# Pairing a minibinder with the strand edge of a copper-binding protein

An exposed β-strand offers a binder backbone hydrogen bonds, but water can supply those too. A partner has to line up with the strand while also accommodating the side chains around it, which here mix greasy, flexible methionines with positively charged arginines. The target is a copper(I)-binding protein from Xanthomonadaceae, and the binder is a 63-residue miniprotein.

Target sequence: MKLPLASLLALLLAACQPTPQGAAGDGGHASGISVASPWLRETPPGAPVVGGFLTLQNPSSGDDRLLAVESALAQRIEIHAMRDEGGVARMRELADGLPLPGGATVELQPGGHHLMFIQPQRPLQAGEHVEATLVFERAGRVPVTFEVRPLSASGASPHH

Starting binder: QTEKLKFQVDDDEVDEFEVPKDKNSKPSYVKVLTKNGTLYELEVKKDKDGKFKIDVLMMKKLQ

All structures and binding outcomes here are computed, not measured.

In the starting model, the binder's first strand and the loop after it pair with target Ala89 and Met91 through the backbone hydrogen bonds of Lys6, Gln8 and Asp10. Binder Phe7, Val9, Tyr40 and Val56 gather around the side chain of target Met91, while binder Asp55 forms a salt bridge with target Arg41. Each trial changes the best design so far, called the reference. Substitutions always refer to the binder.

## Trial 1: Val9Leu/Asp10Ser/Glu43Gln

Val9, in the first strand, rests against target Met91, and Asp10 hydrogen-bonds to the backbone of target Met91 and Glu93. Glu43, in the fourth strand, touches target Gly155 and bonds to the backbone of Ala156.

The triple variant is predicted to bind far less strongly. It has no reliable bound structure to inspect, and the loss cannot be assigned to any one substitution.

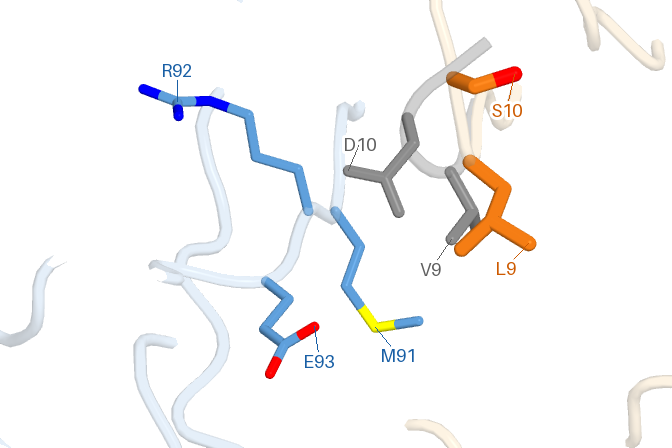
Asp10Ser and Val9Leu beside target Met91, Arg92 and Glu93, with old side chains in gray, new ones in orange and target residues in blue. In every panel, a dashed line is a polar contact in that particular model; the text follows the consensus of the predictions, so the two can differ.

## Trial 2: Val9Leu

This trial changes only Val9, the first-strand neighbor of target Met91. The predicted consequence is greatly weakened binding, again without a trustworthy placement on the target.

Leucine is longer than valine and lacks the β-branching that suits a strand, so it may crowd the methionine or unsettle the backbone. This substitution alone could account for the previous result.

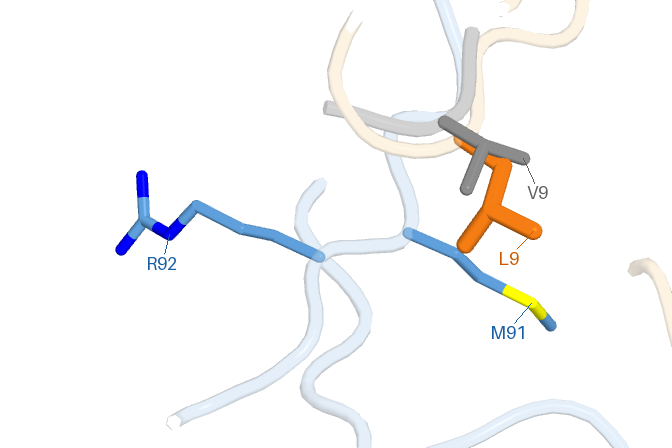
Val9Leu near target Met91 and Arg92.

## Trial 3: Glu43Asp

Glu43 reaches target Gly155 and Ala156, and aspartate keeps its charge on a side chain one carbon shorter. In predicted binding, the advantage goes to the reference.

Asp43 makes no lasting contact with the target, probably because it falls short. A new hydrogen bond between binder Phe52 and target Asp84, involving the backbone, does not make up the difference.

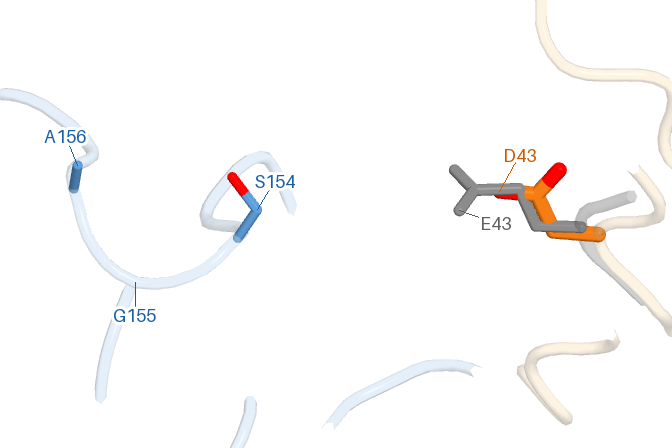
Glu43Asp with target Ser154, Gly155 and Ala156.

## Trial 4: Glu43Arg

The same glutamate, lying against target Gly155 and bonded to Ala156, now gives way to a longer residue of opposite charge. The modeled effect on binding is favorable, and Glu43Arg is carried forward in the new reference.

Arg43 keeps the Gly155 contact but loses the hydrogen bond and sits near target Arg41, where like charges should repel. Its reach may help, though these contacts do not explain the gain.

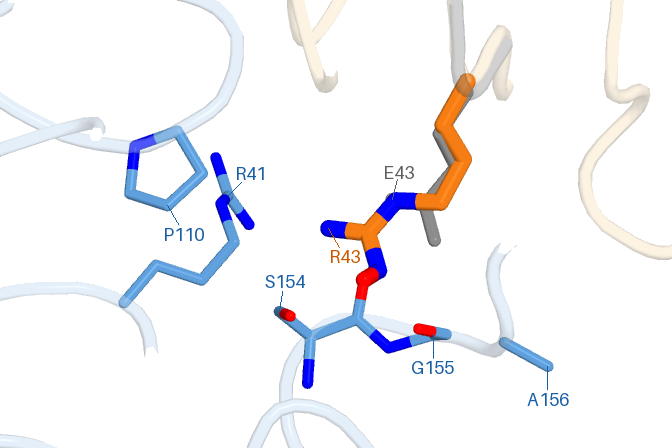
Glu43Arg among target Arg41, Pro110, Gly155 and Ala156.

## Trial 5: Leu5Phe/Tyr29Phe/Arg43Phe

Leu5, in the first strand, grazes target Gly87. Tyr29, in the third, has no stable target contact in this reference, and Arg43 lies by target Gly155 and Arg41. When all three are modeled as phenylalanine, the complex is strongly destabilized.

Phe5 meets target Ala89 and binder Asp10 picks up target Arg92, but neither Phe29 nor Phe43 engages the target. Losing the arginine may contribute, although the three substitutions are not separated.

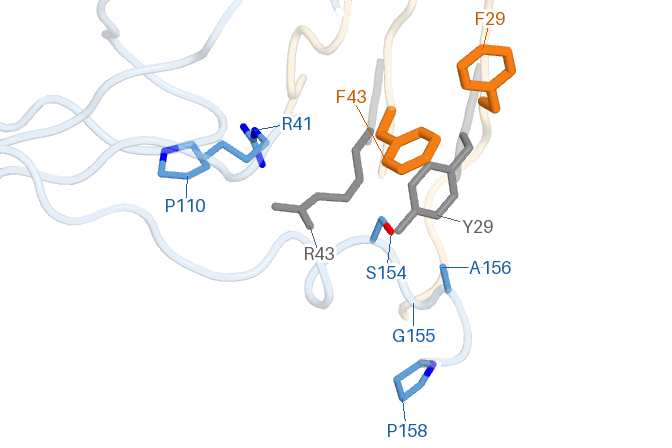
Arg43Phe and Tyr29Phe with target Arg41, Gly155, Ala156 and Pro158.

## Trial 6: Glu41Tyr/Arg43Glu/Met58Ser

Binder Glu41, in the fourth strand, has no regular partner on the target. Arg43 touches target Gly155, and Met58, in the final loop, leans on target Pro48. In summary, the prediction is a neutral change, and the reference stays.

Tyr41 and Glu43 make no persistent contacts, while Ser58 only brushes target Pro48 and Val49. Undoing Glu43Arg might have been expected to cost something, so either the other substitutions compensate or the preference for arginine depends on its surroundings.

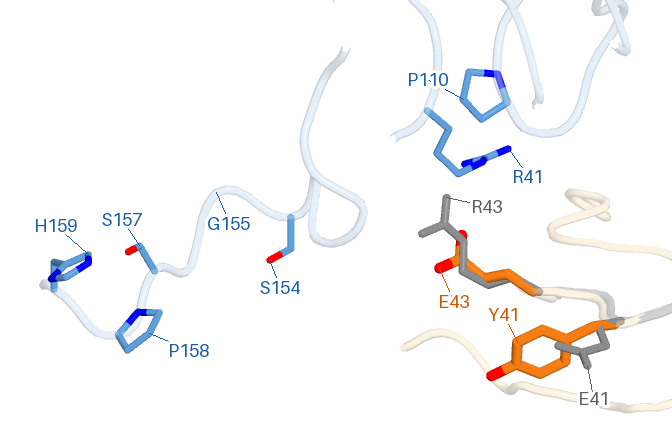
Arg43Glu and Glu41Tyr near target Arg41, Gly155, Ser157 and Pro158.

## Trial 7: Lys6Phe

Lys6 lies against target Val88 and pairs its backbone with Ala89. The Lys6Phe variant is expected to bind less strongly.

Phe6 preserves both interactions, so the contacts leave the drop unexplained. One possibility is that lysine already offers the valine enough hydrocarbon, and its charged tip suits the nearby water better than a ring does.

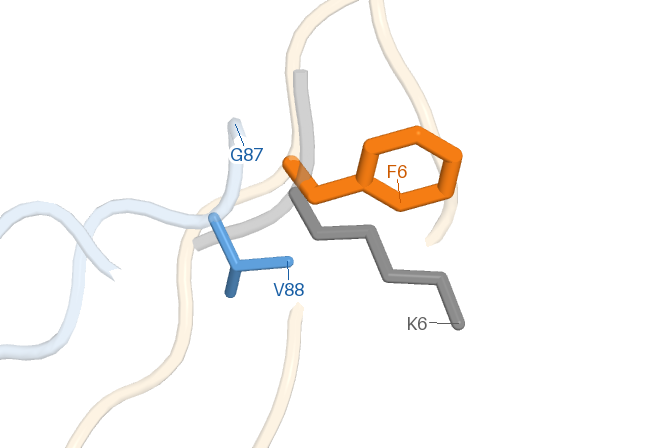
Lys6Phe next to target Gly87 and Val88.

## Trial 8: Phe52Tyr

Phe52, in the fifth strand, makes only glancing contact with target Asp84. The expected consequence of adding a hydroxyl is preserved binding, and the substitution is not kept.

Tyr52 has no consistent target contact, which suggests that the hydroxyl finds nothing there to bond with or obstruct.

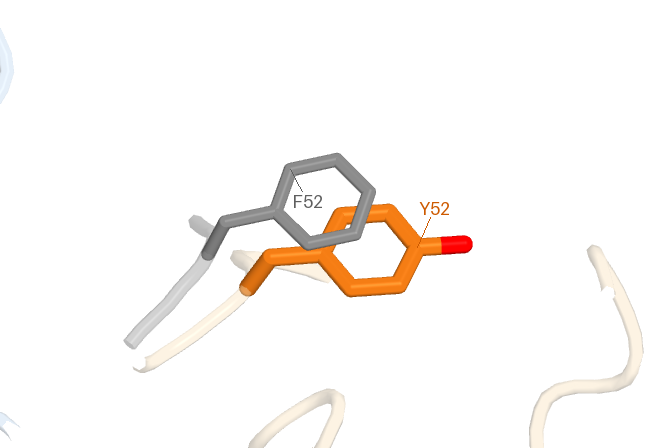
Phe52Tyr, with no target residue close enough to be drawn.

## Trial 9: Lys31Tyr/Lys51Asn/Lys53Arg

Lys31, in the third strand, does not engage the target. In the fifth strand, Lys51 skims target Asp84 and Lys53 rests on target Gly111. Here the predicted advantage goes to the reference by a wide margin.

The model cannot place the variant with confidence. The modest contacts at stake give no clear reason, and the lost positive charge or an effect on the binder's own fold could be involved.

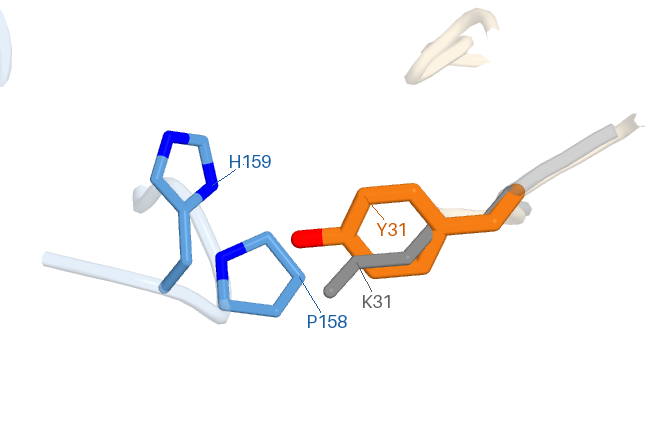
Lys31Tyr near target Pro158 and His159, with the variant laid onto the reference's pose.

## Trial 10: Phe52Leu/Ile54Lys/Asp55Glu

These residues all belong to the fifth strand. Phe52 grazes target Asp84, Ile54 sits against Ala89, and Asp55 touches Pro110 while bridging to Arg41. The computed effect on binding is severely detrimental.

No dependable pose emerges. Lys54 would bring a charge into a nonpolar contact and Glu55 would shift the salt bridge, so either is a plausible cause, and Leu52 cannot be excluded.

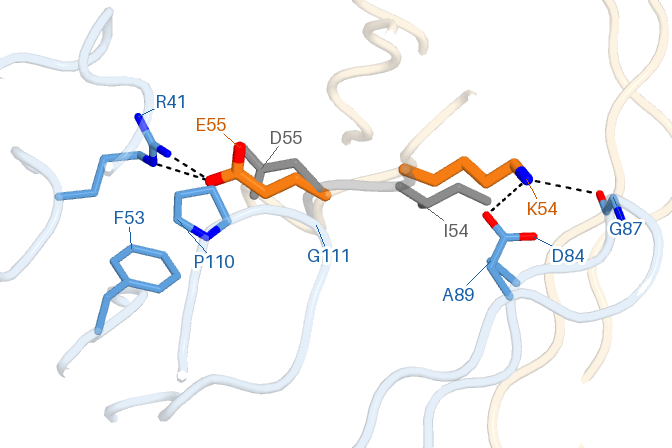
Asp55Glu and Ile54Lys among target Arg41, Asp84, Ala89 and Pro110.

## Trial 11: Val9Leu

Val9, in contact with target Met91, becomes leucine in the reference that carries Arg43. When this is modeled, the complex is greatly destabilized.

This time the contacts can be read: Leu9 still touches Met91, and binder Leu57 settles against target Arg41. Contact alone is evidently not enough. The same result in both backgrounds suggests that position 9 needs valine's compact shape or its preference for strands.

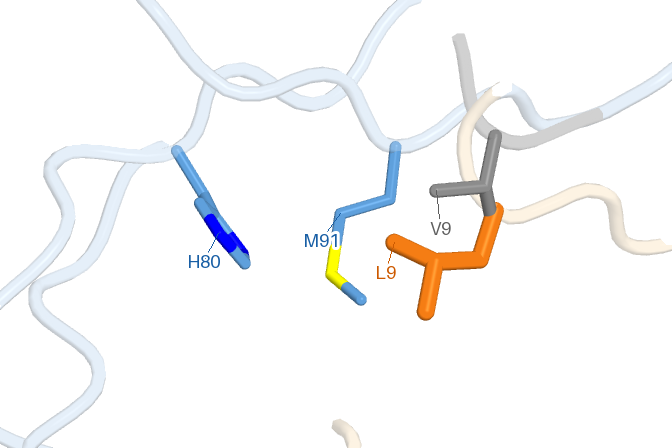
Val9Leu beside target His80 and Met91.

## Trial 12: Asp10Leu/Val56Gln/Leu57Phe

Asp10 bonds to the backbone of target Met91 and Glu93. Val56, in the fifth strand, contacts target Met91 and Met116, and Leu57 just reaches target Arg41. Overall, the prediction is a major setback, with no credible bound pose.

The variant removes a polar side chain at the end of the strand pairing and puts an amide among the methionines. Both look unfavorable, but their shares, and that of Phe57, are unknown.

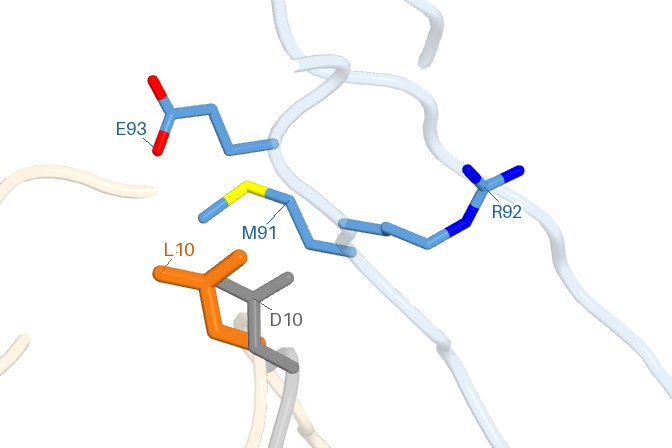
Asp10Leu by target Met91, Arg92 and Glu93, with the variant laid onto the reference's pose.

## Trial 13: Val56Ile

Val56 touches target Met91 and Met116, and isoleucine extends it by a single carbon. The Val56Ile variant is predicted to bind less strongly.

Ile56 keeps Met91, loses Met116 and gains a backbone hydrogen bond with target Arg41, while binder Tyr29 meets target Ser157. The rearrangement suggests that even a little added bulk shifts the fit around the methionines.

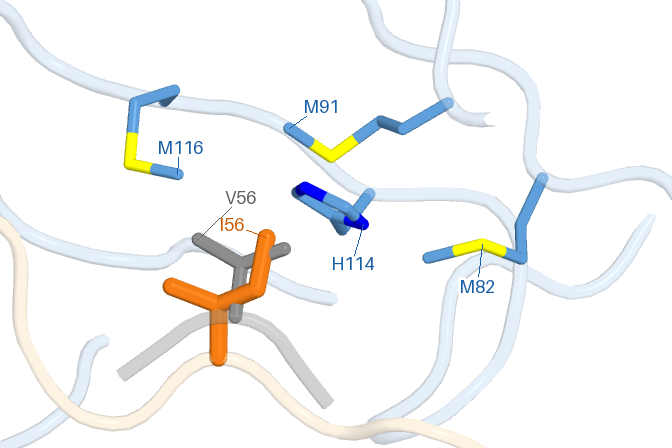
Val56Ile among target Met82, Met91, His114 and Met116.

## Trial 14: Glu41Met

Binder Glu41 has no sustained contact with the target. The predicted consequence of replacing it with methionine is essentially unchanged binding, so the reference stands.

Met41 finds no partner either. The negative charge at this position appears to matter little.

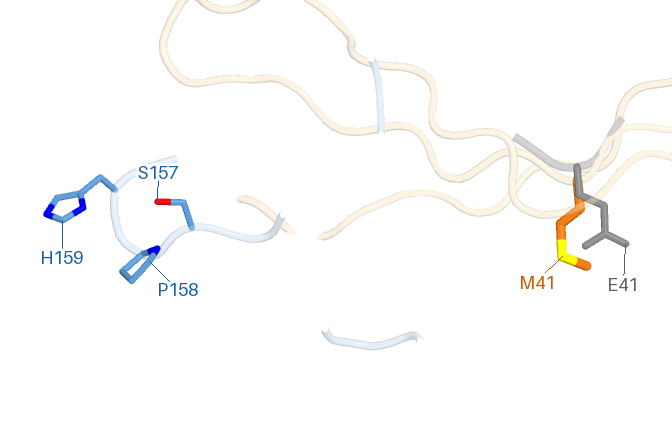
Glu41Met near target Ser157, Pro158 and His159.

## Trial 15: Lys51His/Lys53Ala/Asp55Glu

Along the fifth strand, Lys51 brushes target Asp84, Lys53 lies on Gly111, and Asp55 contacts Arg41 and Pro110. The modeled comparison strongly favors the reference.

His51 still skims Asp84, and Ala53 only grazes Pro110 and Gly111. Glu55 keeps the salt bridge but gives up Pro110, and binder Met59 loses target Val49. The longer acid may hold the strand differently, though the loss of the lysines could matter as much.

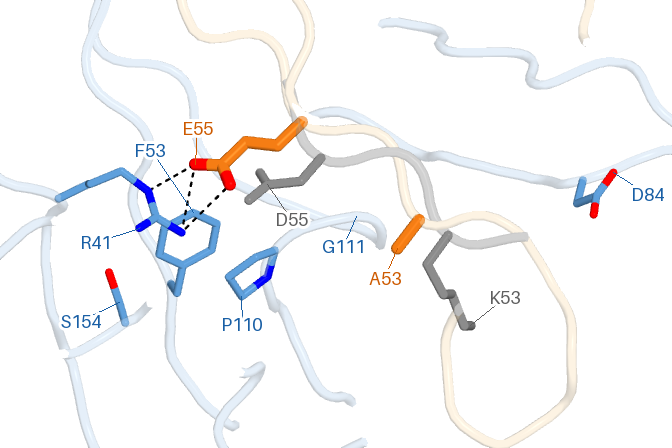
Asp55Glu and Lys53Ala with target Arg41, Asp84, Pro110 and Gly111.

## Trial 16: Lys4Glu

Lys4 sits early in the first strand, with no steady partner on the target. The predicted effect of reversing its charge is detrimental.

Glu4 makes no contact either, and the contact gained between binder Leu57 and target Arg41 does not explain a loss. Longer-range electrostatics or a change within the binder may be responsible.

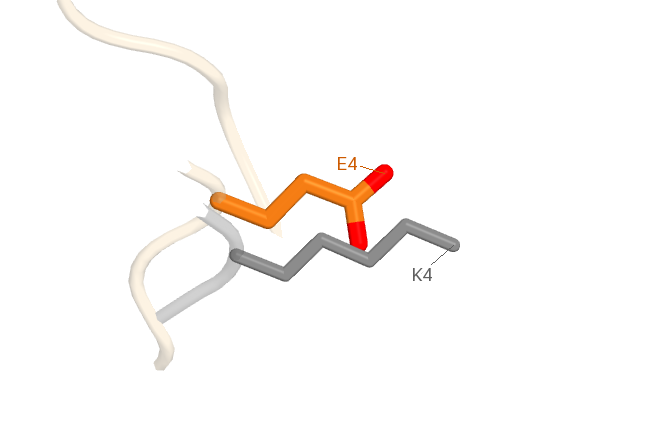
Lys4Glu, with no target residue near enough to appear.

## Trial 17: Glu41Pro

Binder Glu41, which does not engage the target, is replaced within its strand by proline. When this is modeled, the complex is stabilized, and Glu41Pro joins Glu43Arg in the new reference.

Pro41 makes no contact itself, but the interface shifts. Binder Asp11 forms a salt bridge with target Arg92, Val14 meets target Val88, and Arg43 bonds to the backbone of target Ser152, while Val56 loses target Met116. Since methionine here was neutral, the gain probably comes from proline's constraint on the backbone more than from removing the charge.

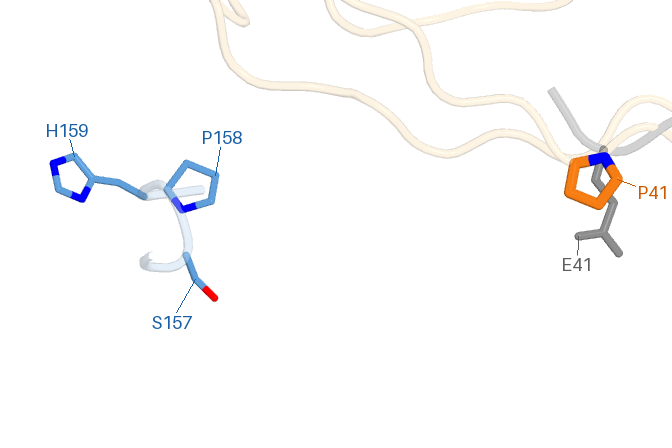
Glu41Pro near target Ser157, Pro158 and His159.

## Trial 18: Asp55His

Asp55 bridges to target Arg41 and rests against Pro110. The predicted verdict on histidine here is a large setback, and the variant has no convincing placement on the target.

A bulkier, mostly neutral ring cannot reproduce the salt bridge. Together with the variants containing Glu55, this suggests that both the charge and the short reach of aspartate matter, although only histidine is tested alone.

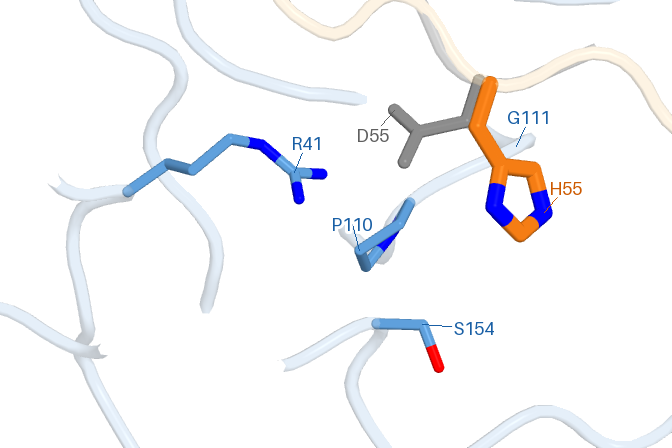
Asp55His with target Arg41, Pro110, Gly111 and Ser154.

## Trial 19: Asp10Glu/Asp12Glu/Asp15Asn

Asp10 bonds to the backbone of target Met91 and Glu93. Asp12, in the same loop, and Asp15, in the second strand, have no stable target contacts. The triple variant is predicted to bind more strongly and becomes the reference.

Glu10 retains those hydrogen bonds and also lies against target Arg92, while binder Phe7 loses target Ala89. A longer acid beside an arginine is a reasonable explanation. Glu12 and Asn15 stay clear of the target, but they could act indirectly, so no single substitution can take the credit.

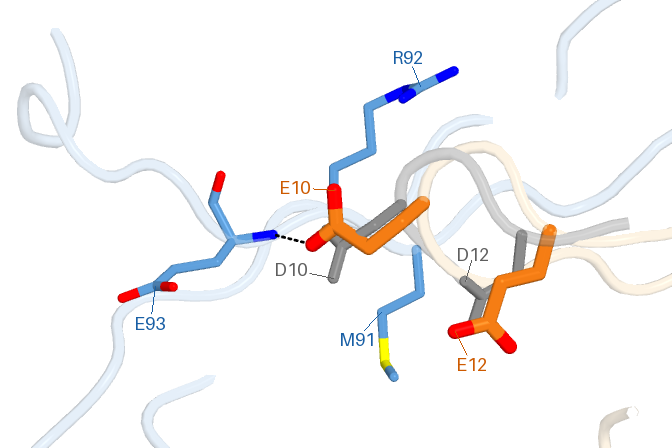
Asp10Glu and Asp12Glu beside target Met91, Arg92 and Glu93.

## The final design

The best design overall carries Asp10Glu/Asp12Glu/Asp15Asn/Glu41Pro/Glu43Arg. It is predicted to bind far better than the starting design, with a confidently modeled interface.

Final binder: QTEKLKFQVEDEEVNEFEVPKDKNSKPSYVKVLTKNGTLYPLRVKKDKDGKFKIDVLMMKKLQ

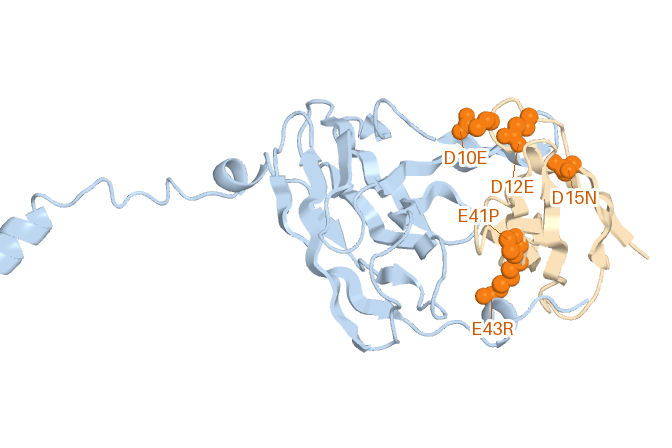
The final complex, with the target in pale blue, the binder in pale orange and the side chains that differ from the start as orange spheres.

## What this target wants from a binder

The predictions favor a strand that pairs with target Ala89 and Met91 through binder positions 6, 8 and 10, with lysine preferred to phenylalanine at 6. Binder Phe7, Val9, Tyr40 and Val56 surround target Met91. Compact valines are favored at 9 and 56, where a single extra carbon lowers predicted binding, sharply so at 9.

Around this core, the models favor acids facing the target's arginines: Asp55 at Arg41, and Glu10 and Asp11 at Arg92, though the last two are never tested individually. Binder Met58, Met59 and Lys60 cover the target loop around Pro48. Proline at binder position 41 seems to help indirectly, and arginine at 43 is favored with less certainty about why.

The predictions argue against adding bulk beside target Met91, replacing binder Asp55, reversing the charge of Lys4, or changing several fifth-strand residues at once. They also give little reason to chase extra contacts for their own sake, since several variants gain one and are still expected to bind more weakly.